Our target was a DUF2190 family protein from Alphaproteobacteria: MRNYVQHGNIVDLTAPLAGVVSGEGFLTGDLFGVAATDASAGQKVSTYLEGVFNLPKVTGAGLIEGQKVFWDATAKKVTASDTGNTLIGHAVETAAAAAVSVAVRLAR

Our starting binder was this nanobody, numbered sequentially: QVQLVESGGGLVQAGGSLRLSCAASGSIFIILGMGWYRQAPGKERELVAAIVSDGRTTYADSVKGRFTISRDNAKNTVYLQMNSLKPEDTAVYYCNFELTVFFGGYSRYGDYWGKGTPVTVSS

The two are predicted to dock like this:
Amino acid sequence: MRNYVQHGNIVDLTAPLAGVVSGEGFLTGDLFGVAATDASAGQKVSTYLEGVFNLPKVTGAGLIEGQKVFWDATAKKVTASDTGNTLIGHAVETAAAAAVSVAVRLAR
Amino acid sequence: QVQLVESGGGLVQAGGSLRLSCAASGSIFIILGMGWYRQAPGKERELVAAIVSDGRTTYADSVKGRFTISRDNAKNTVYLQMNSLKPEDTAVYYCNFELTVFFGGYSRYGDYWGKGTPVTVSS
């Protein structure tokens, strides 16, 4: 197969201008992933596009197990709000309104 | 729609200085970060310098001590002061803004790029 490049579960992406630390979620355009290592702005970083990760969550609203969740790139947090935010997957646990993190299965 | 306007490039002798600027306008937005990249012929685009909303800066090793990134938040403008220029700094320089842009009742994150400004450093 001449057009196959690699398995798509981990790809090298360019770190944002703020940089990333290992385990941090970030967007490259519409593509969301979790950094495998620390990277400074503009450096390539191995990025998980699949898996279940604990990610920071906006407070004030709860999430229900199985619910679609989105990434608020300004706050760098998971949110239930789809308005202007990128779909990143589903919560795999129920999180209280005051919870500051939630486990998310990355999916499109 | 967001528009980036670059200026300040040109031809300069080795050891000289140039100041690049880039201003963003056109829509309502919040700036998450601003930076400068460069691309020399036959090479990949590389980060030169970045400044993020809290003021933290990042520089490529090849320019540390010679280049200074700064900003004017009131003018939505980023600057690159390039001192002690070397022929190896010859490239097209691109500004890059990471923005959250507002559309009535919602917002969207995006990367925005200038058209590039050529810098040539003669020996």
């Amino acid at each position: 197969m001449r057009n196959y490049v690699q398995h798509g579960n981990i790809v090298d992406l360019t770190a944002p201008l703020a940089g990333v630390v290992s385990g941090e979620g970030f967007l490259t355009g519409d593509l969301f992933g979790v950094a495998a290592t620390d990277a400074s702005a503009g450096q390539k970083v191995s990025t998980y596009l699949e898996g279940v990760f604990n990610l920071p969550k906006v407070t004030g609203a709860g999430l229900i197990e199985g619910q679609k969740v989105f990434w608020d790139a300004t706050a760098k947090k998971v949110t239930a709000s789809d308005t202007g935010n990128t779909l990143i997957g589903h919560a795999v646990e129920t999180a209280a309104a005051a919870a500051v993190s939630v486990a998310v299965r990355l999916a499109r | 729609q967001v528009q980036l306007v670059e200026s300040g490039g040109g031809l300069v002798q080795a050891g000289g200085s140039l100041r690049l600027s880039c201003a963003a306008s056109g829509s309502i937005f919040i700036i998450l970060g601003m930076g400068w990249y460069r691309q020399a012929p036959g090479k990949e685009r590389e980060l030169v310098a970045a400044i993020v909303s809290d003021g933290r800066t990042t520089y490529a090793d090849s320019v540390k001590g010679r280049f200074t990134i700064s900003r004017d938040n009131a003018k939505n403008t980023v600057y690159l002061q390039m001192n002690s220029l070397k022929p190896e700094d010859t490239a097209v320089y691109y500004c890059n803004f990471e923005l959250t842009v507002f559309f009535g009742g919602y917002s969207r994150y995006g990367d925005y790029w200038g058209k590039g400004t050529p810098v040539t450093v003669s020996s």

Every structure and binding outcome here was predicted, and nothing was measured.

In the first trial, predicted binding under p.Gly35Ile + p.Tyr109Lys was impaired relative to the starting design, our initial baseline. Binder Gly35, in CDR1, had grazed target Leu17, while Tyr109, in CDR3, had rested against target Leu27 and Ala73. The variant could not be placed reliably on the target. Crowding near Leu17 or a charge on a hydrophobic patch could each have been responsible.

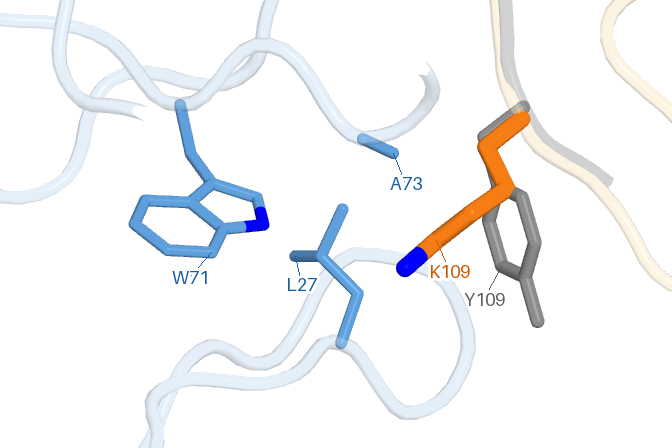
The p.Tyr109Lys mutation is overlaid on the earlier pose, with the old side chain gray, the new one orange, and target Leu27, Trp71 and Ala73 blue. In every panel, a dashed line is a polar contact in that particular model; a bond that most other predictions lack is treated as absent in the text.

Next, p.Met34Ala in CDR1 was predicted to be on par with the baseline. Methionine and alanine both only brushed target Leu17, so the long side chain apparently added little to the interface. The baseline stayed as it was.

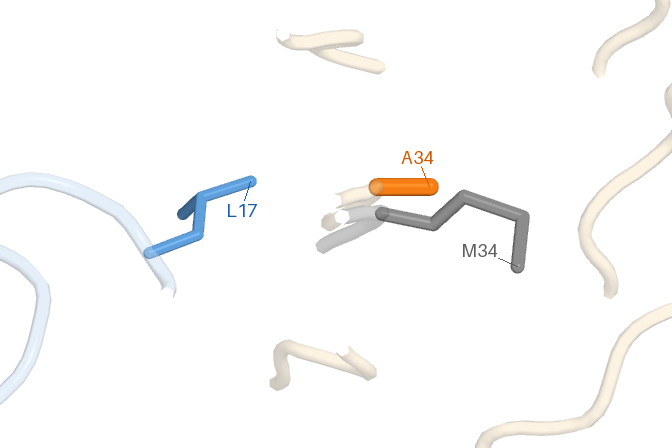
Here is p.Met34Ala beside target Leu17.

Following p.Val52Pro + p.Glu98Gln, the nanobody was expected to bind more weakly. Its Val52, in CDR2, had covered target Leu17 and Ala18. Its Glu98, in CDR3, had lain against target Pro16 and Leu17 and hydrogen-bonded to the Leu17 backbone. No dependable pose emerged, and the pair was dropped. Proline may have distorted CDR2, or neutral glutamine may have been a poorer hydrogen-bond acceptor.

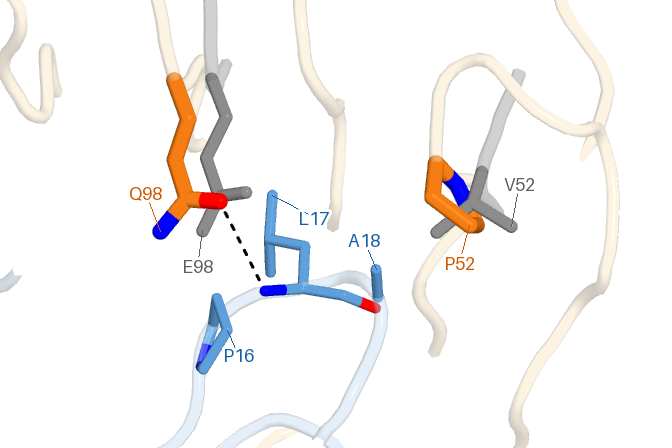
This view shows p.Val52Pro + p.Glu98Gln with target Pro16, Leu17 and Ala18.

What p.Thr100Pro + p.Arg108Phe did, basically, was reduce predicted binding, so neither CDR3 mutation was kept. Binder Thr100 had hydrogen-bonded to target Thr74, whereas Arg108 had only skimmed target Asp30 and Gly84. Proline removed a hydroxyl and restricted the backbone, a plausible cost, but the pose was uncertain and phenylalanine could also have contributed.

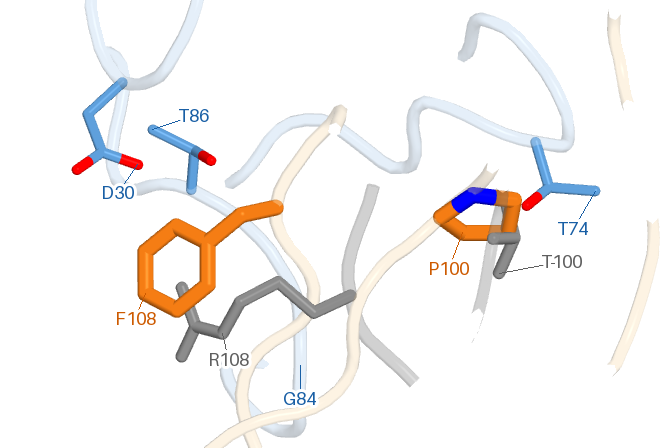
The pair p.Thr100Pro + p.Arg108Phe is laid onto the earlier pose, near target Asp30, Thr74, Gly84 and Thr86.

Checked in silico, p.Gly105Ser looked like a wash. This CDR3 position made only glancing contact with target Thr83 either way, which suggested that the added hydroxyl had little to do. Glycine stayed.

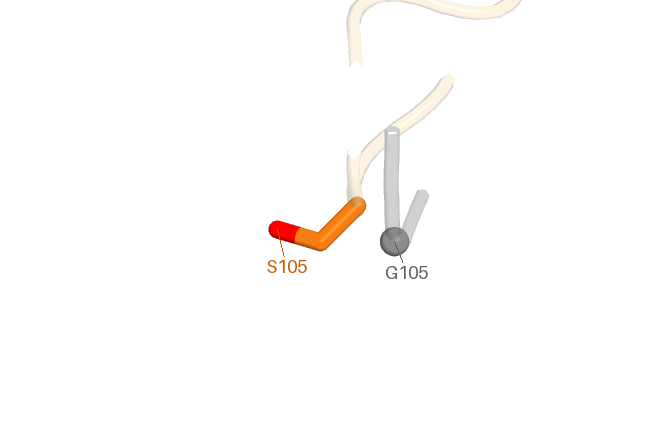
Here is p.Gly105Ser, with no target residue near enough to draw.

Modelled binding under p.Glu98Met + p.Tyr106Asn was impaired, and the pair was set aside. Methionine could not reproduce the glutamate's hydrogen bond to the target Leu17 backbone, and asparagine lacked the CDR3 ring that had leaned on target Thr83 and Gly84. With no trustworthy pose, either loss remained a suspect, although binder position 98 had now featured in two setbacks.

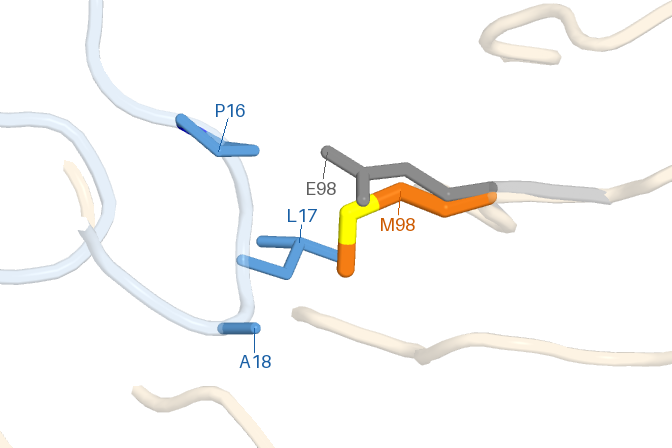
The p.Glu98Met mutation is superimposed on the earlier pose beside target Pro16, Leu17 and Ala18.

With p.Tyr106His + p.Ser107Thr, the binder was computed to be about level with the baseline. Its His106 kept only a faint touch on target Thr83, and its framework Tyr37 lost its packing against target Leu17. Meanwhile, binder Thr107 gained a hydrogen bond to the backbone of target Gly84, which serine had merely brushed. Perhaps these changes offset each other. Neither mutation was carried forward.

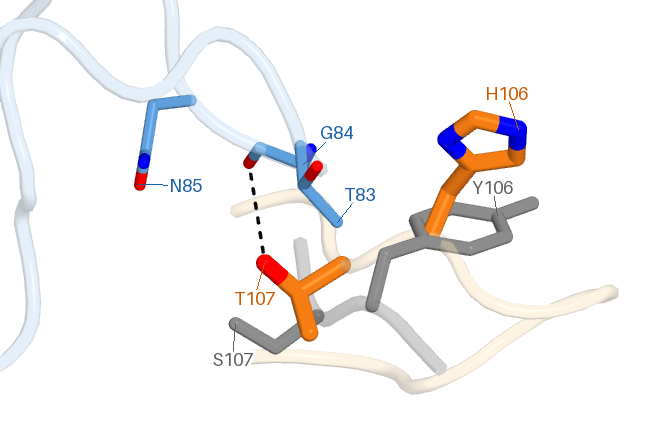
This is p.Tyr106His + p.Ser107Thr with target Thr83, Gly84 and Asn85.

Following p.Gly35Tyr + p.Tyr109Thr, predicted binding was weaker, and the baseline held. As in the first trial, a bulky residue replaced the glycine near target Leu17, the ring facing target Leu27 and Ala73 disappeared, and no convincing complex formed. Because these binder positions again changed together, their effects could not be separated.

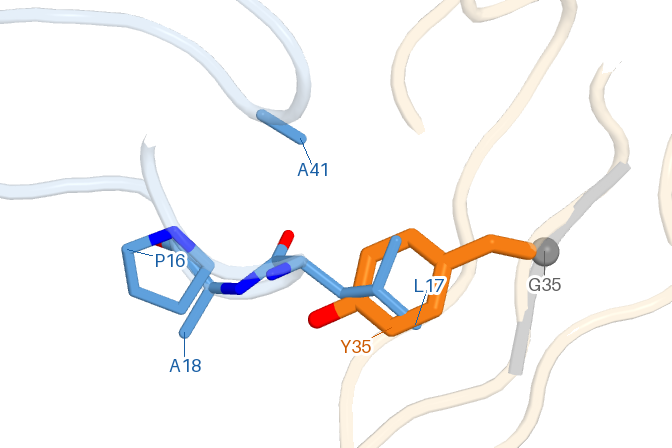
Here p.Gly35Tyr is overlaid on the earlier pose among target Pro16, Leu17, Ala18 and Ala41.

What p.Gly33Ala + p.Tyr106Ser did was leave predicted binding about where it was, and the pair was not adopted. In CDR1, Ala33 settled against target Leu17, which glycine had hardly reached, while binder Val52 lost that contact. Binder Ser106 only grazed target Thr83. The tyrosine was looking dispensable, which shifted suspicion for the earlier setback toward p.Glu98Met.

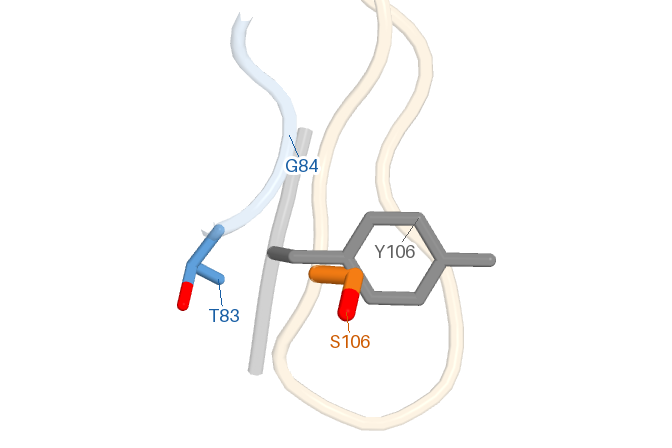
The p.Tyr106Ser mutation appears with target Thr83 and Gly84.

In silico, p.Gly33Asp + p.Asp111Ser looked like an upgrade and became the baseline. Binder Asp33 now pressed against target Leu17, while CDR3 position 111 had no consistent contact before or after. Binder Tyr37 traded target Leu17 for Gly42, Val52 also came off Leu17, and Thr100 lost its hydrogen bond to target Thr74. These mixed changes did not clearly explain the gain, and neither mutation could take sole credit.

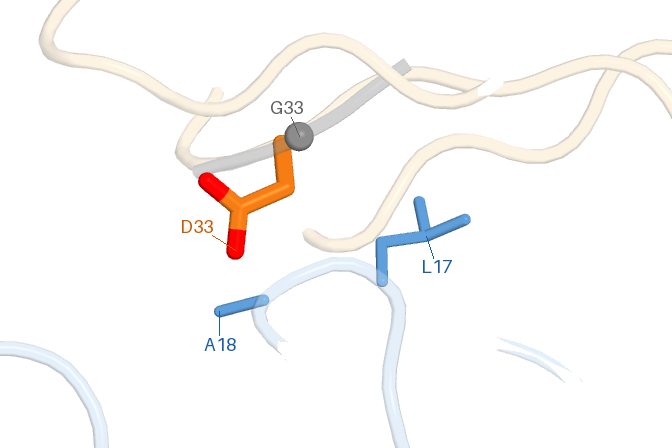
Here is p.Gly33Asp beside target Leu17 and Ala18.

Predicted binding under p.Leu32Gly + p.Glu98Gly was severely impaired against this new baseline, and the pair was rejected. Binder Leu32, in CDR1, had rested on target Thr74, and Glu98 had held the target's Pro16 and Leu17 loop. Glycines removed both side chains and probably loosened both binder loops, which could explain why no reliable pose was found.

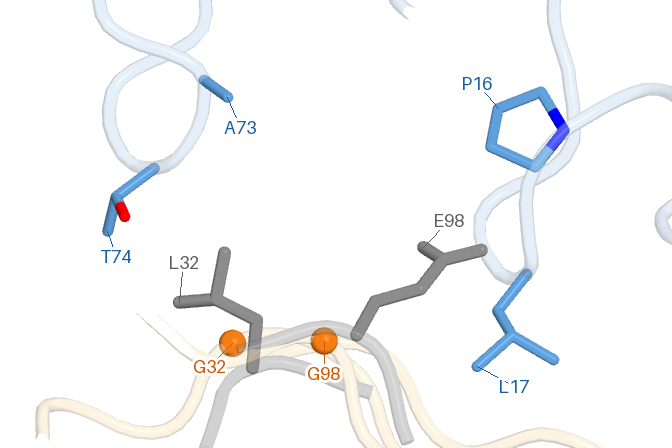
This view shows p.Leu32Gly + p.Glu98Gly with target Pro16, Leu17, Ala73 and Thr74.

On its own, p.Tyr106Ser was predicted to roughly match the baseline, which stayed unchanged. In this background neither tyrosine nor serine kept a lasting contact with the target, again suggesting that the ring was optional.

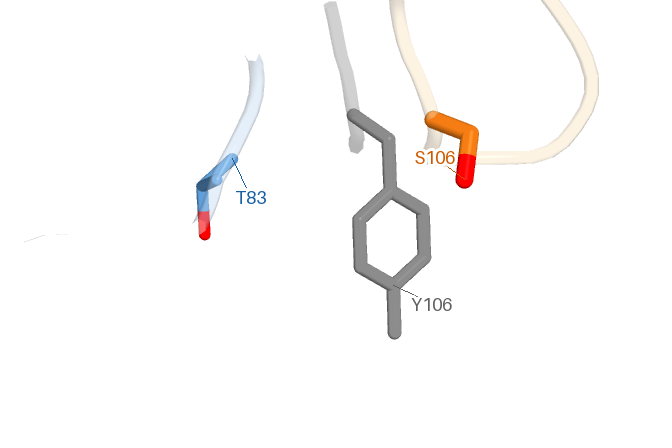
Here p.Tyr106Ser is drawn with target Thr83.

Following p.Asn96Ser, the nanobody was expected to bind more weakly, so asparagine stayed. This residue at the base of CDR3 had scarcely touched target Leu17, yet the variant had no well-defined pose. So light a contact did not explain the result; asparagine may instead have supported the shape of the loop.

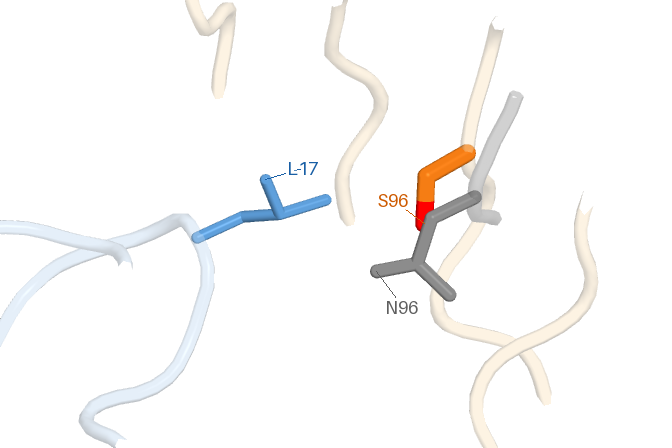
The p.Asn96Ser mutation is shown near target Leu17.

What p.Asp33Ala + p.Val52Leu did was sharply reduce modelled binding, and both were discarded. Binder Asp33 had sat against target Leu17, and Val52 against target Ala18, but the variant's placement was uncertain. Alanine at 33 had been tolerated earlier, so leucine's different branching may have fitted poorly, though losing aspartate may also have undone the recent gain.

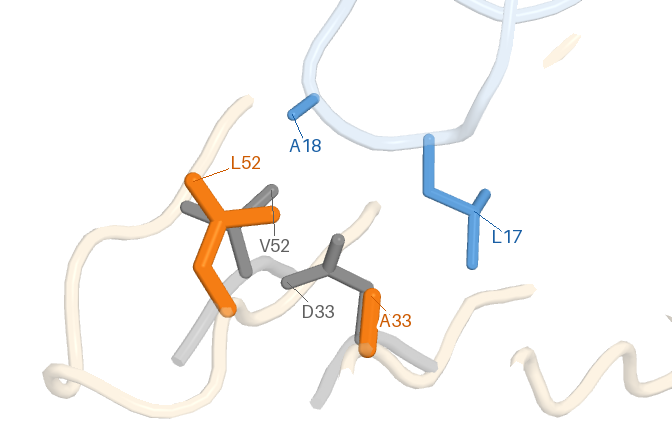
This is p.Asp33Ala + p.Val52Leu with target Leu17 and Ala18.

Checked in silico, p.Leu32His + p.Tyr106Ser looked like a major upgrade and became the baseline. Where leucine had simply rested on target Thr74, His32 hydrogen-bonded to it and packed against target Ala73. Binder Asp33 gained a salt bridge with target Lys76, and binder Tyr37 regained target Leu17 and hydrogen-bonded to the target Gly42 backbone. Position 106 still made no steady contact. Since p.Tyr106Ser alone had been neutral on the same baseline, histidine was the likely cause, its ring offering both a flat packing surface and a polar partner for threonine.

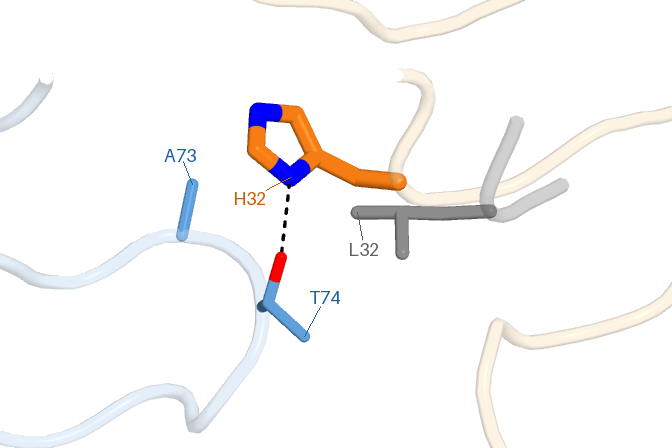
Here is p.Leu32His beside target Ala73 and Thr74.

Computed binding under p.Val52Asp + p.Ser107His was greatly impaired, leaving the baseline in place. Binder Val52 had covered target Ala18, while Ser107 had only brushed target Gly84 and Asn85. No credible pose remained. Putting a carboxylate against a nonpolar surface was probably costly, though the larger histidine could also have interfered.

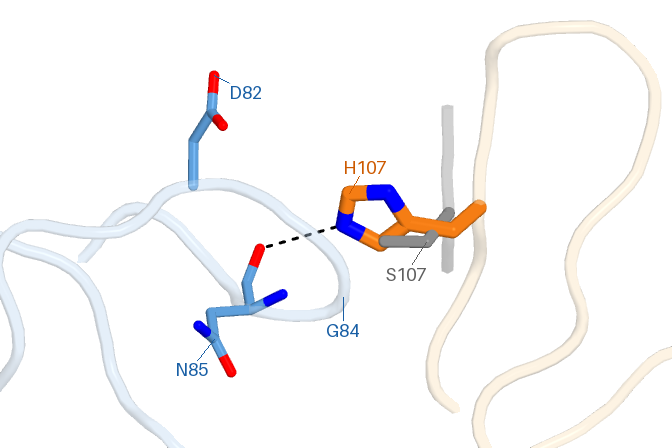
The p.Ser107His mutation appears with target Asp82, Gly84 and Asn85.

With p.Val52Ile, the nanobody was predicted to be a better binder than the baseline, and the mutation was kept. Isoleucine retained valine's contact with target Ala18 and also reached target Leu17. Unlike the proline, leucine and aspartate tried here in pairs, it preserved valine's beta branching, and its extra carbon apparently filled the space toward Leu17.

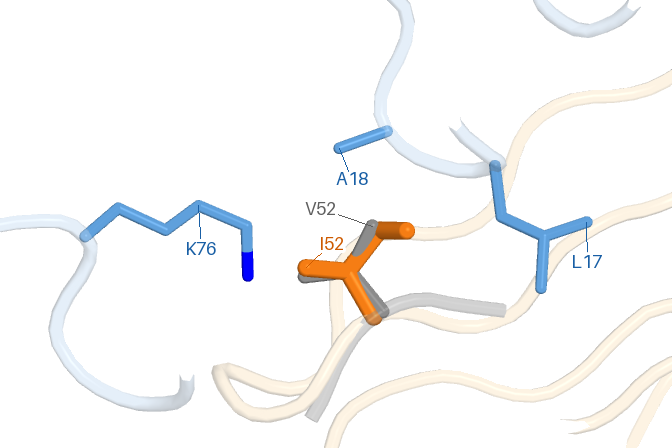
This view shows p.Val52Ile with target Leu17, Ala18 and Lys76.

That left the best design, p.Leu32His + p.Gly33Asp + p.Val52Ile + p.Tyr106Ser + p.Asp111Ser, with a confidently modelled interface and far better predicted binding than the start: QVQLVESGGGLVQAGGSLRLSCAASGSIFIIHDMGWYRQAPGKERELVAAIISDGRTTYADSVKGRFTISRDNAKNTVYLQMNSLKPEDTAVYYCNFELTVFFGGSSRYGSYWGKGTPVTVSS

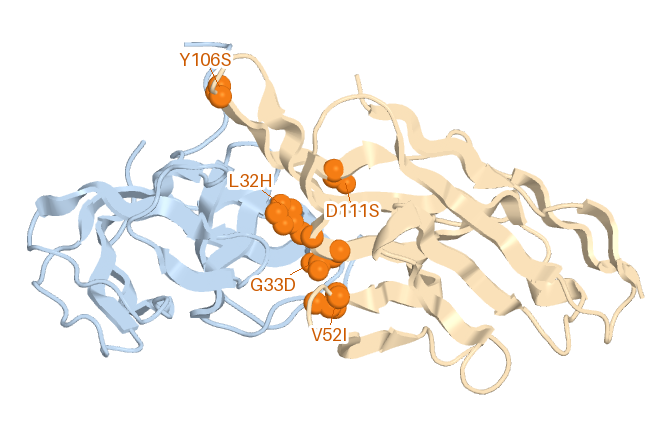
The whole final complex has the target in pale blue, the binder in pale orange, and the side chains that differ from the start as orange spheres.

So what did this target want? The predictions favored a close, largely nonpolar fit around its Leu17 and Ala18, supplied by binder Tyr37, Ala50 and a beta-branched Ile52, with Glu98 bonding to the target backbone. At target Ala73, Thr74 and Lys76, they favored polar partners from the binder: histidine at 32, a carboxylate at 33, and Ser53 bonding to the Thr74 backbone. The binder's framework Leu47 and Tyr37 covered target Ala41 and Gly42, its aromatic Tyr109 lay over target Leu27, Gly29 and Ala73, and its Thr100 and Phe102 met target Gly84.

Binder positions 34, 105 and 106 tolerated change. The predictions argued against serine at 96 and, less specifically because the mutations came in pairs, against replacing Glu98 or Tyr109, adding bulk at 35, or placing glycine at 32, proline at 100, or proline, leucine or aspartate at 52.